# Nanobody design against a pyridoxamine 5'-phosphate oxidase family protein

The target is a pyridoxamine 5'-phosphate oxidase family protein from Gemmatimonadota.

Target sequence: MATPRPVFRELSTDECITLLHRHNVGRMAISHRDRIELVPIHYVYDDGWLYGRTAVGTKIEMVSHNRWVAFEVDEVRDVFDWASVVVKGGLYLLRKDGSAQEKAVYDKGVSLVRTIIPEALTPDDPVPERALLFRIHADELSGRAASPGS

Starting nanobody, numbered sequentially along the chain: EVQLQASGGGFVQPGGSLRLSCAASGYPISYLNIGWFRQAPGKEREFVSAIFRGPKDETYYADSVKGRFTISRDNSKNTVYLQMNSLRAEDTATYYCAPVAGYNGMYDPSNYAYWGQGTQVTVSS

The two are predicted to dock like this:
């Protein structure tokens, strides 16, 4: 019995955005000089931006030197049944105490993160050390998928 | 905290139609993926339908309701609708709507921590 050859294809922009909306965990790559950090991040995609949060530490130091990051989200069922989207763009920390515009973006980020973690940034926060909100501009979107032959 | 209110239930004869509403108060429905679940007396809560955000709303249906139920979103009314046609006695249940964090595990009611008030649908002659 012959299994048809797997099919590999590029995702359209709309398919990339659909996959970003469908999931809530991705992997963020940050670089500075010869150092690369790759970390899992809870996120929410909205209107060209990935909103997330992190703790103070090495990741924030690296971003202060190089804000260009990559972020990957995937959906894997089997060796030849998956989809993956890579987002590349600048990471910006959100300021609670900035201008009116900056505060509005911060409040939106809190609202979005709370759609997946209702207790985020409250006294009942399950991960209170992740107190720094950020967003990543989706300057570049690319996606690939594999599917089993029919 | 997101507050969702299901409404629009009632009594209907077999073969009839009913439209349920899931309204978000004080919160943009456009931020949310929304799922419908139902629980008949003496039975486990079960997945009915879901609608995900995106350029095209991605929709999902339990096999038992495919072709009869249609989920839709109206952002201008801040509401998700479940149009139920060709209703049967086995559709009798309390219907609930809830935010869906993501595709993985969306079918399993045990992955949901919070349920609002439901709306009763009774299909009987």
């Amino acid at each position: 019995m012959a299994t048809p050859r797997p099919v590999f294809r590029e995702l359209s922009t709309d398919e990339c955005i659909t996959l970003l909306h469908r999931h809530n965990v991705g992997r963020m790559a940050i670089s500075h000089r010869d150092r690369i950090e790759l970390v899992p991040i809870h996120y929410v995609y909205d209107d060209g931006w990935l909103y997330g949060r992190t703790a103070v530490g090495t990741k924030i130091e690296m971003v202060s030197h190089n804000r260009w990051v990559a972020f990957e989200v995937d959906e894997v069922r089997d060796v030849f049944d998956w989809a993956s989207v890579v987002v590349k763009g600048g990471l910006y920390l959100l300021r609670k105490d900035g201008s009116a515009q900056e505060k509005a973006v911060y409040d939106k980020g809190v609202s979005l993160v709370r759609t997946i973690i209702p207790e985020a940034l409250t006294p009942d926060d399950p991960v209170p050390e992740r107190a720094l909100l950020f967003r990543i501009h989706a300057d570049e979107l690319s996606g690939r998928a594999a599917s089993p032959g029919s | 905290e997101v507050q969702l209110q299901a409404s629009g239930g009632g009594f209907v004869q077999p073969g009839g139609s009913l439209r349920l509403s899931c309204a978000a108060s004080g919160y943009p429905i456009s931020y949310l993926n929304i799922g419908w679940f139902r629980q008949a007396p003496g039975k486990e809560r079960e997945f009915v339908s879901a609608i995900f955000r995106g350029p095209k709303d991605e929709t999902y249906y339990a096999d038992s309701v495919k072709g009869r139920f249609t989920i839709s979103r109206d952002n201008s009314k801040n509401t998700v609708y479940l149009q139920m046609n060709s209703l049967r006695a086995e559709d009798t249940a309390t219907y609930y709507c809830a935010p869906v964090a993501g595709y993985n595990g969306m079918y399993d009611p045990s992955n949901y921590a919070y349920w609002g008030q439901g709306t009763q649908v009774t299909v009987s002659s």

Every structure here is predicted, and every effect reflects a computed score for the interface, not a measurement.

## 1. Positions 31 and 54

The first mutant changes the nanobody's tyrosine 31 to leucine and glycine 54 to aspartate. Tyr31, in CDR1, lies against the target's helical Lys108, Ser111 and Leu112, while Gly54, in CDR2, grazes His21. The mutant is far inferior by the score and has no reliable predicted binding mode. Either the lost ring or the added charge could be responsible.

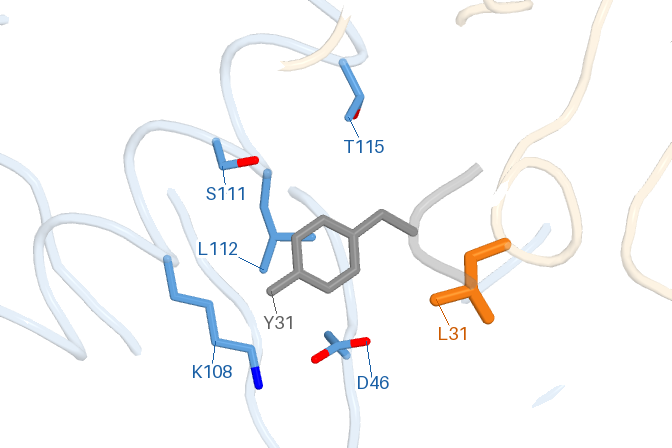
Tyrosine 31 to leucine near target Lys108, Ser111 and Leu112, with the old side chain gray, the new one orange and target residues blue. The close-ups each come from a single predicted structure, whose polar contacts are dashed; some don't hold up in repeat predictions, and the text doesn't count them.

## 2. Positions 52 and 103

Phenylalanine 52 goes to glutamine and tyrosine 103 to glutamate. Both rings rest on target Arg22, and Tyr103, in CDR3, also forms a backbone-to-backbone hydrogen bond with it. The modelled interaction gets much weaker, leaving no dependable placement. Aromatic rings pack well against arginine, so removing both probably costs an anchor.

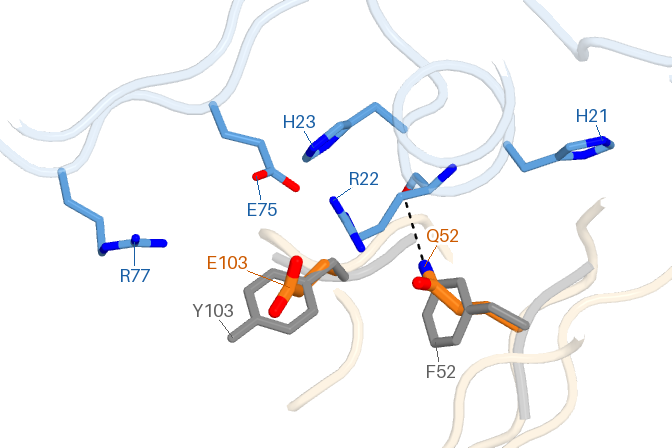
Phenylalanine 52 to glutamine and tyrosine 103 to glutamate around target Arg22.

## 3. Position 53

The substitution is arginine 53 to asparagine. Arg53 packs against and hydrogen-bonds to target His21, bonds to the Tyr45 backbone and forms a salt bridge with Asp46. By the score, the mutant is inferior. Asn53 keeps only the His21 packing, and nanobody Ala101 loses its backbone hydrogen bond to target Asn24. A short, neutral side chain presumably cannot reach the Tyr45–Asp46 strand or complement its charge.

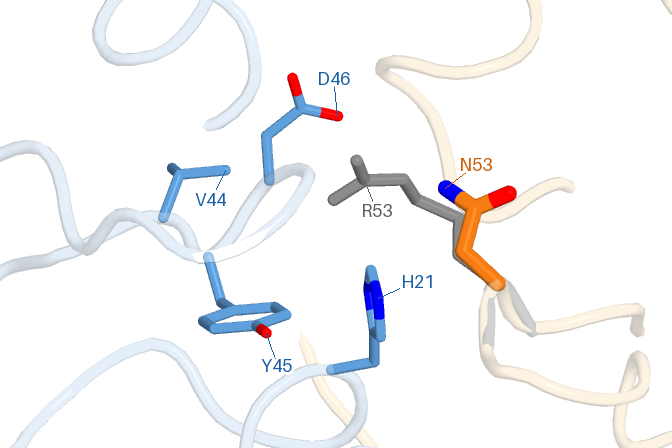
Arginine 53 to asparagine beside target His21, Tyr45 and Asp46.

## 4. Positions 52 and 53

This mutant combines phenylalanine 52 to serine with arginine 53 to leucine. The original pair contacts target Arg22, His21, Tyr45 and Asp46. It is far inferior to the parent sequence by the score, and the prediction settles on no clear complex. Losing a ring and a salt bridge together likely leaves CDR2 little grip.

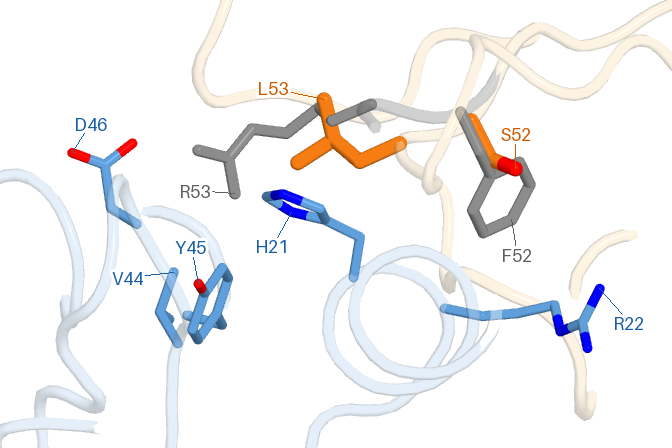
Phenylalanine 52 to serine and arginine 53 to leucine near target His21, Arg22 and Asp46.

## 5. Positions 54 and 103

Glycine 54 to serine accompanies tyrosine 103 to phenylalanine. Gly54 skims target His21, and Tyr103 holds Arg22. The modelled interaction gets weaker. Ser54 meets target Thr18, and Phe103 keeps the Arg22 contacts while adding His23, but the Ala101 bond to target Asn24 disappears. The loops may shift slightly, though neither substitution can be singled out.

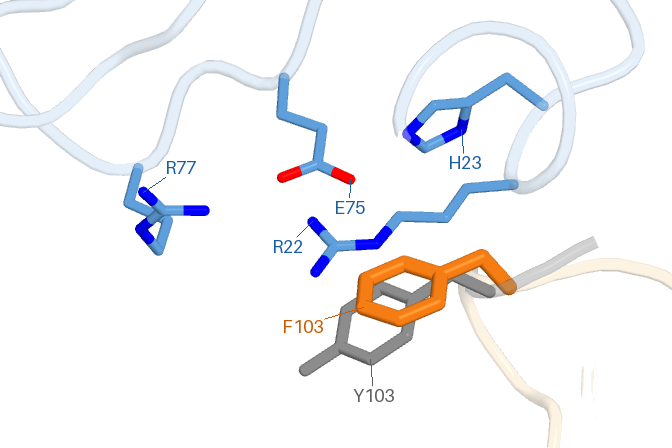
Tyrosine 103 to phenylalanine beside target Arg22 and His23.

## 6. Positions 27 and 113

Here tyrosine 27 changes to methionine and alanine 113 to lysine. Tyr27, in CDR1, leans on target Ser111 and Thr115 and hydrogen-bonds to the Ser111 backbone; Ala113, in CDR3, has no lasting contact. The mutant is superior by the score and becomes the parent sequence. Met27 retains only the Thr115 packing, Lys113 just reaches target Glu119, and nanobody Tyr114 gains a hydrogen bond to that glutamate. A positive charge near Glu119 plausibly helps, but neither substitution is tested alone.

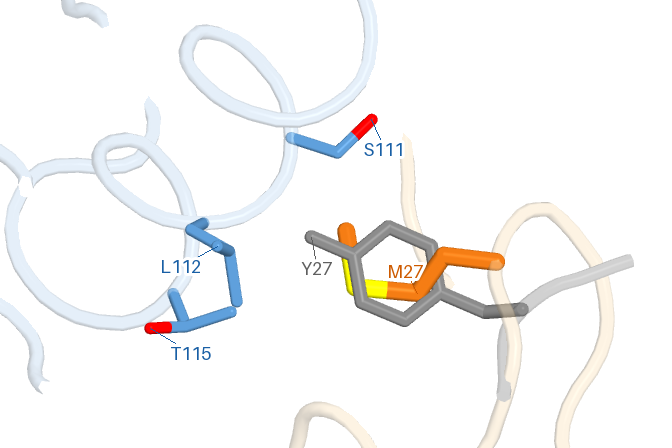
Tyrosine 27 to methionine near target Ser111, Leu112 and Thr115.

## 7. Position 101

The substitution is alanine 101 to tryptophan, in CDR3. Ala101 touches target Ile116 and hydrogen-bonds through its backbone to Asn24. The result is a weaker modelled interaction. Trp101 still meets Ile116 but loses the hydrogen bond, suggesting that its bulk displaces the backbone.

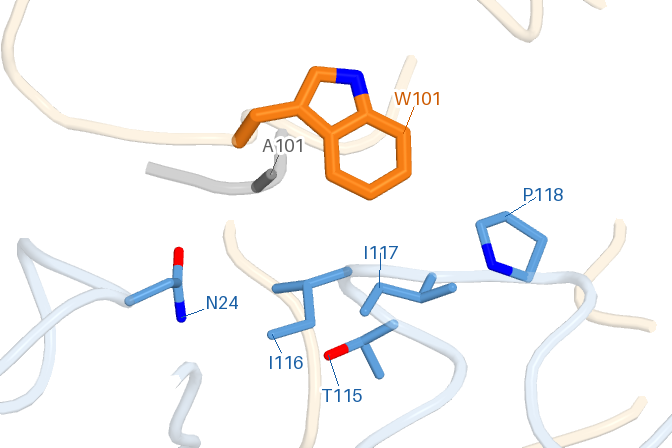
Alanine 101 to tryptophan near target Asn24 and Ile116.

## 8. Position 103

Tyrosine 103 to histidine alters a ring that lies on target Arg22. The score is essentially unchanged, and the parent sequence stays. His103 preserves both the packing and the backbone bond, although nanobody Tyr60 loses a hydrogen bond to Arg22. A smaller ring apparently suffices.

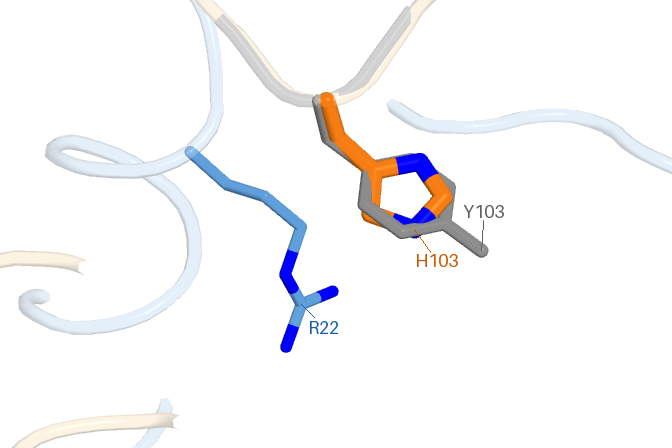
Tyrosine 103 to histidine beside target Arg22.

## 9. Positions 58 and 102

This mutant pairs glutamate 58 to leucine with glycine 102 to aspartate. In the parent sequence, Glu58 of CDR2 forms a salt bridge with target Arg22, and Gly102 of CDR3 brushes Arg22 and Asn24. The modelled interaction holds about level, and neither substitution is kept. Leu58 rests on target Thr18, while Asp102 hydrogen-bonds to His23 and the Asn24 backbone. These gains may offset the lost salt bridge.

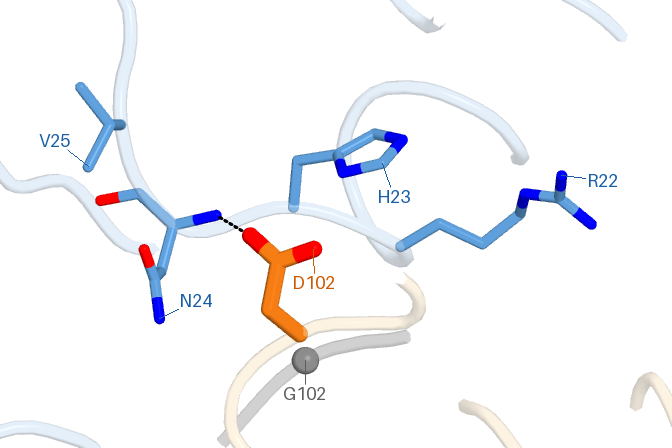
Glycine 102 to aspartate near target Arg22, His23 and Asn24.

## 10. Positions 32 and 103

Leucine 32 to tyrosine comes with tyrosine 103 to histidine. Leu32, in CDR1, sits on target Thr115, and Tyr103 on Arg22. The modelled interaction gets stronger, and both substitutions enter the parent sequence. The new residues keep the same partners, while Met27 leaves Thr115 and Tyr60 loses its Arg22 bond. Since His103 alone is neutral, Tyr32 probably supplies the gain, perhaps by covering Thr115 more broadly.

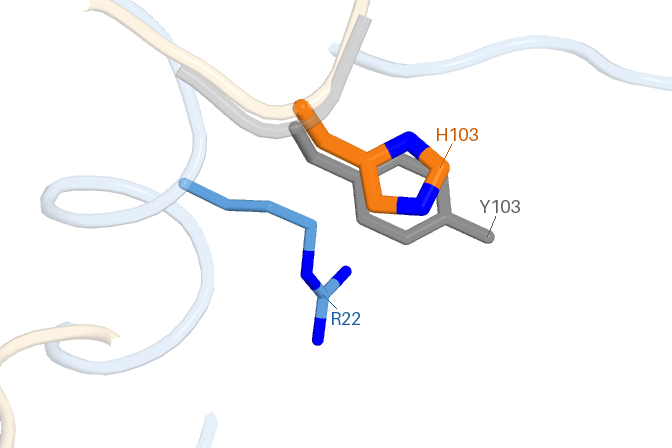
Tyrosine 103 to histidine next to target Arg22.

## 11. Positions 31 and 55

The substitutions are tyrosine 31 to threonine and proline 55 to arginine. Tyr31 covers target Lys108, Ser111 and Leu112; Pro55, in CDR2, lies against Asp14 and Ile17 on another helix. By the score the mutant is far inferior, with no trustworthy docked arrangement. Threonine may cover too little surface, and arginine may disturb a turn that proline stiffens.

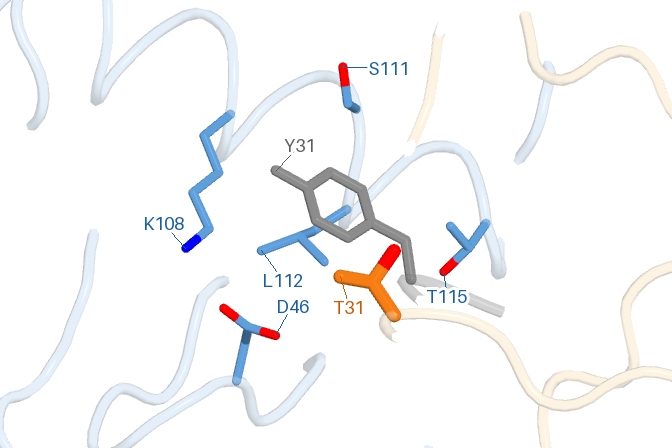
Tyrosine 31 to threonine near target Lys108, Ser111 and Leu112.

## 12. Positions 101 and 103

Alanine 101 goes to threonine and histidine 103 to glutamate. Ala101 contacts target Asn24 and Ile116, and His103 holds Arg22. A much weaker modelled interaction follows. Thr101 hardly reaches the target, and Glu103 moves from Arg22 to His23, Asn24 and Val25. The Glu58 salt bridge and the Tyr114 bond to target Glu119 also vanish. CDR3 seems to slip into a poorer position despite its new hydrogen bonds.

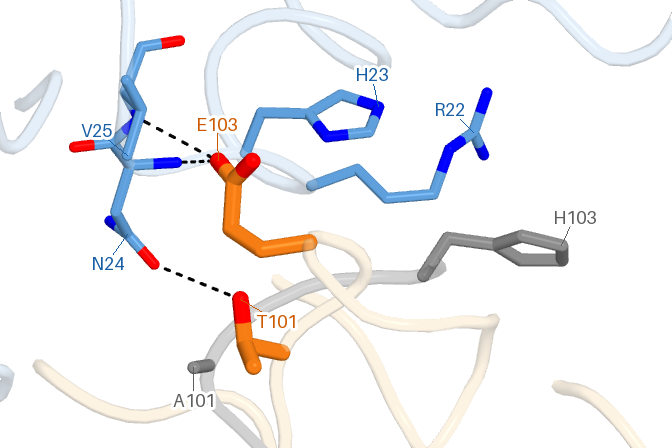
Alanine 101 to threonine and histidine 103 to glutamate along target Arg22, His23, Asn24 and Val25.

## 13. Positions 32 and 55

Tyrosine 32 to leucine is combined with proline 55 to isoleucine. Tyr32 touches target Thr115, and Pro55 touches Asp14 and Ile17. The mutant is inferior by the score. Both replacements keep those partners, but nanobody Asn33, Phe52 and Ala101 lose their contacts with target His21, Arg22 and Asn24, respectively. The smaller residue at 32, a looser CDR2 turn, or both could explain this.

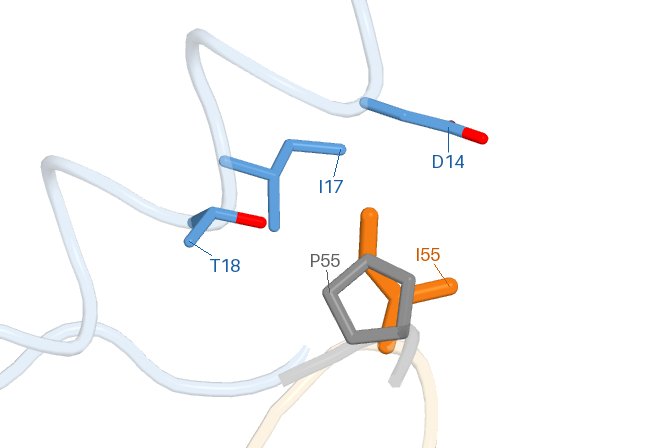
Proline 55 to isoleucine near target Asp14, Ile17 and Thr18.

## 14. Position 34

Isoleucine 34 to valine trims a CDR1 residue that has no persistent target contact. The modelled interaction gets stronger, so Val34 joins the parent sequence. It also stays clear of the target, but framework Gln3 gains a hydrogen bond to the backbone of target Arg114. The effect is presumably indirect, and the contacts do not show how it arises.

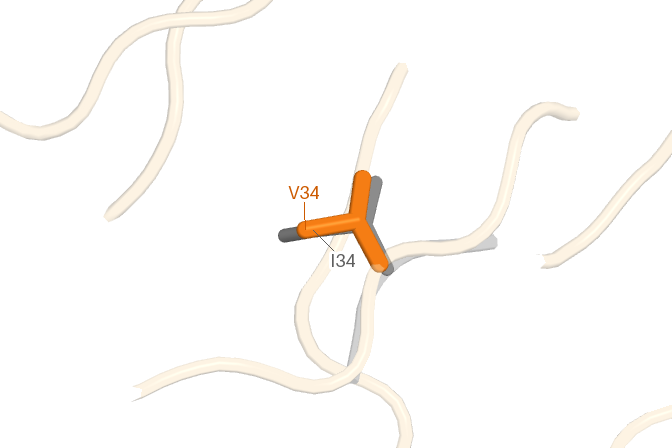
Isoleucine 34 to valine, with no target residue close enough to draw.

## 15. Positions 27 and 53

This mutant carries methionine 27 to threonine and arginine 53 to tyrosine. Met27 now only grazes target Ser111, whereas Arg53 engages His21, Tyr45 and Asp46. The score shows it to be far inferior. Thr27 remains peripheral, Tyr53 keeps only His21, and Ala101 loses its bond to target Asn24. As with Asn53, the missing salt bridge and Tyr45 bond are the likely cause.

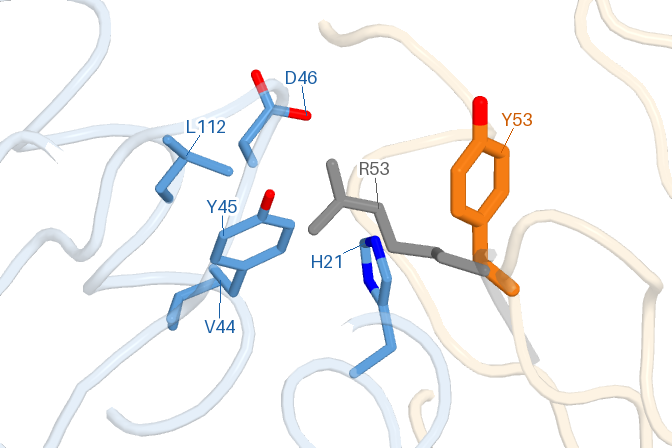
Arginine 53 to tyrosine beside target His21, Tyr45 and Asp46.

## 16. Positions 32 and 103

Tyrosine 32 to leucine and histidine 103 to tyrosine restore two starting residues, at sites touching target Thr115 and Arg22. The modelled interaction gets weaker. Those contacts persist, but Gln3 loses its bond to target Arg114, and nanobody Tyr114 no longer packs against Glu119. Given the neutral exchange in mutant 8, this again suggests a preference for Tyr32.

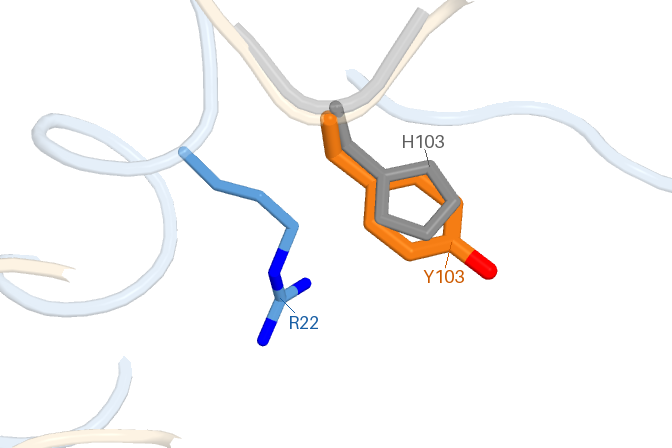
Histidine 103 to tyrosine beside target Arg22.

## 17. Positions 58 and 102

Glutamate 58 changes to tyrosine and glycine 102 to tryptophan. Glu58 pairs with target Arg22, and Gly102 lightly touches Arg22 and Asn24. The mutant is far inferior by the score, and its placement on the target is uncertain. Because leucine and aspartate are tolerated together here, crowding by the large rings is a likelier cause than the lost salt bridge alone.

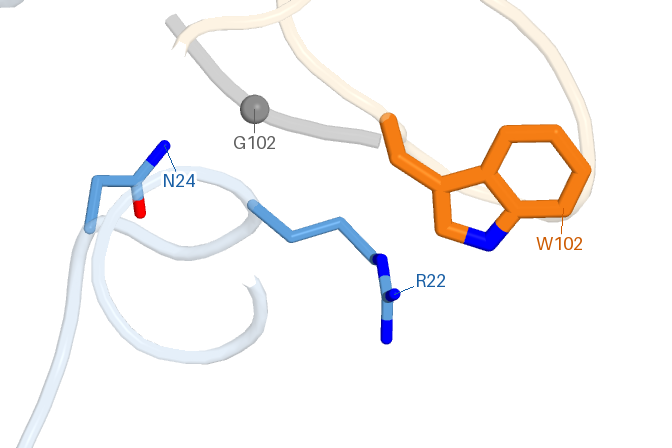
Glycine 102 to tryptophan near target Arg22 and Asn24.

## 18. Positions 31 and 52

Tyrosine 31 to tryptophan accompanies phenylalanine 52 to tyrosine. Tyr31 lies on target Lys108, Ser111 and Leu112, and Phe52 on Arg22. The modelled interaction gets much weaker. Both new rings keep these partners, while the backbone bond to target Asn24 passes from Ala101 to Gly102. The added bulk may nudge the loops, but the contacts hardly explain so large a loss.

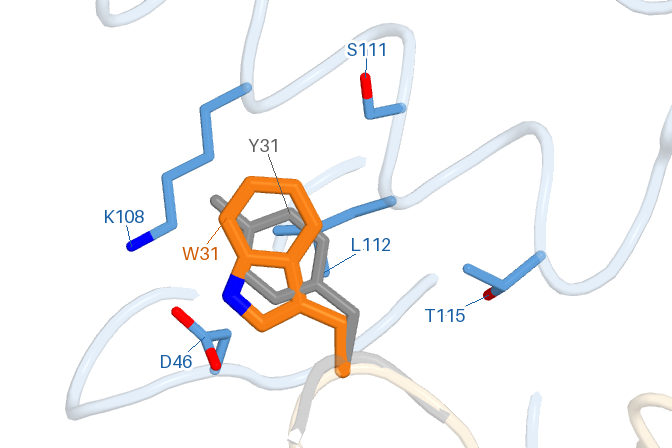
Tyrosine 31 to tryptophan near target Lys108, Ser111 and Leu112.

## The final design and what the target favors

The best design is mutant 14, far superior to the start by the score and with a confidently predicted interface. It carries Met27, Tyr32, Val34, His103 and Lys113.

Final sequence: EVQLQASGGGFVQPGGSLRLSCAASGMPISYYNVGWFRQAPGKEREFVSAIFRGPKDETYYADSVKGRFTISRDNSKNTVYLQMNSLRAEDTATYYCAPVAGHNGMYDPSNYKYWGQGTQVTVSS

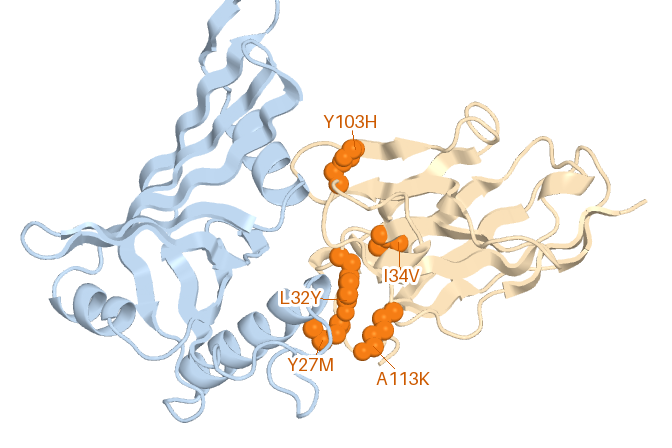
The final complex, with the target pale blue, the nanobody pale orange and side chains that differ from the start as orange spheres.

The predictions favor a long, positive side chain at nanobody position 53, where arginine reaches target Tyr45 and Asp46. Around target Arg22 they favor Phe52 and a ring at 103, either histidine or tyrosine, with Glu58 adding a salt bridge that appears replaceable. Small Ala101 suits the backbone bond to target Asn24, and every mutant that loses this bond is inferior by the score.

Along the target helix spanning Lys108 to Ile116, the predictions favor tyrosines at nanobody positions 31 and 32. Pro55 suits the target's Asp14–Ile17 patch, Lys113 and Tyr114 engage its Glu119, and Val34 appears to help from behind the interface.

The predictions argue against removing Arg53 or enlarging Ala101. They also disfavor replacing Tyr31, Phe52 or Pro55, glutamate at 103, and large rings at 58 and 102, although that evidence comes only from double mutants.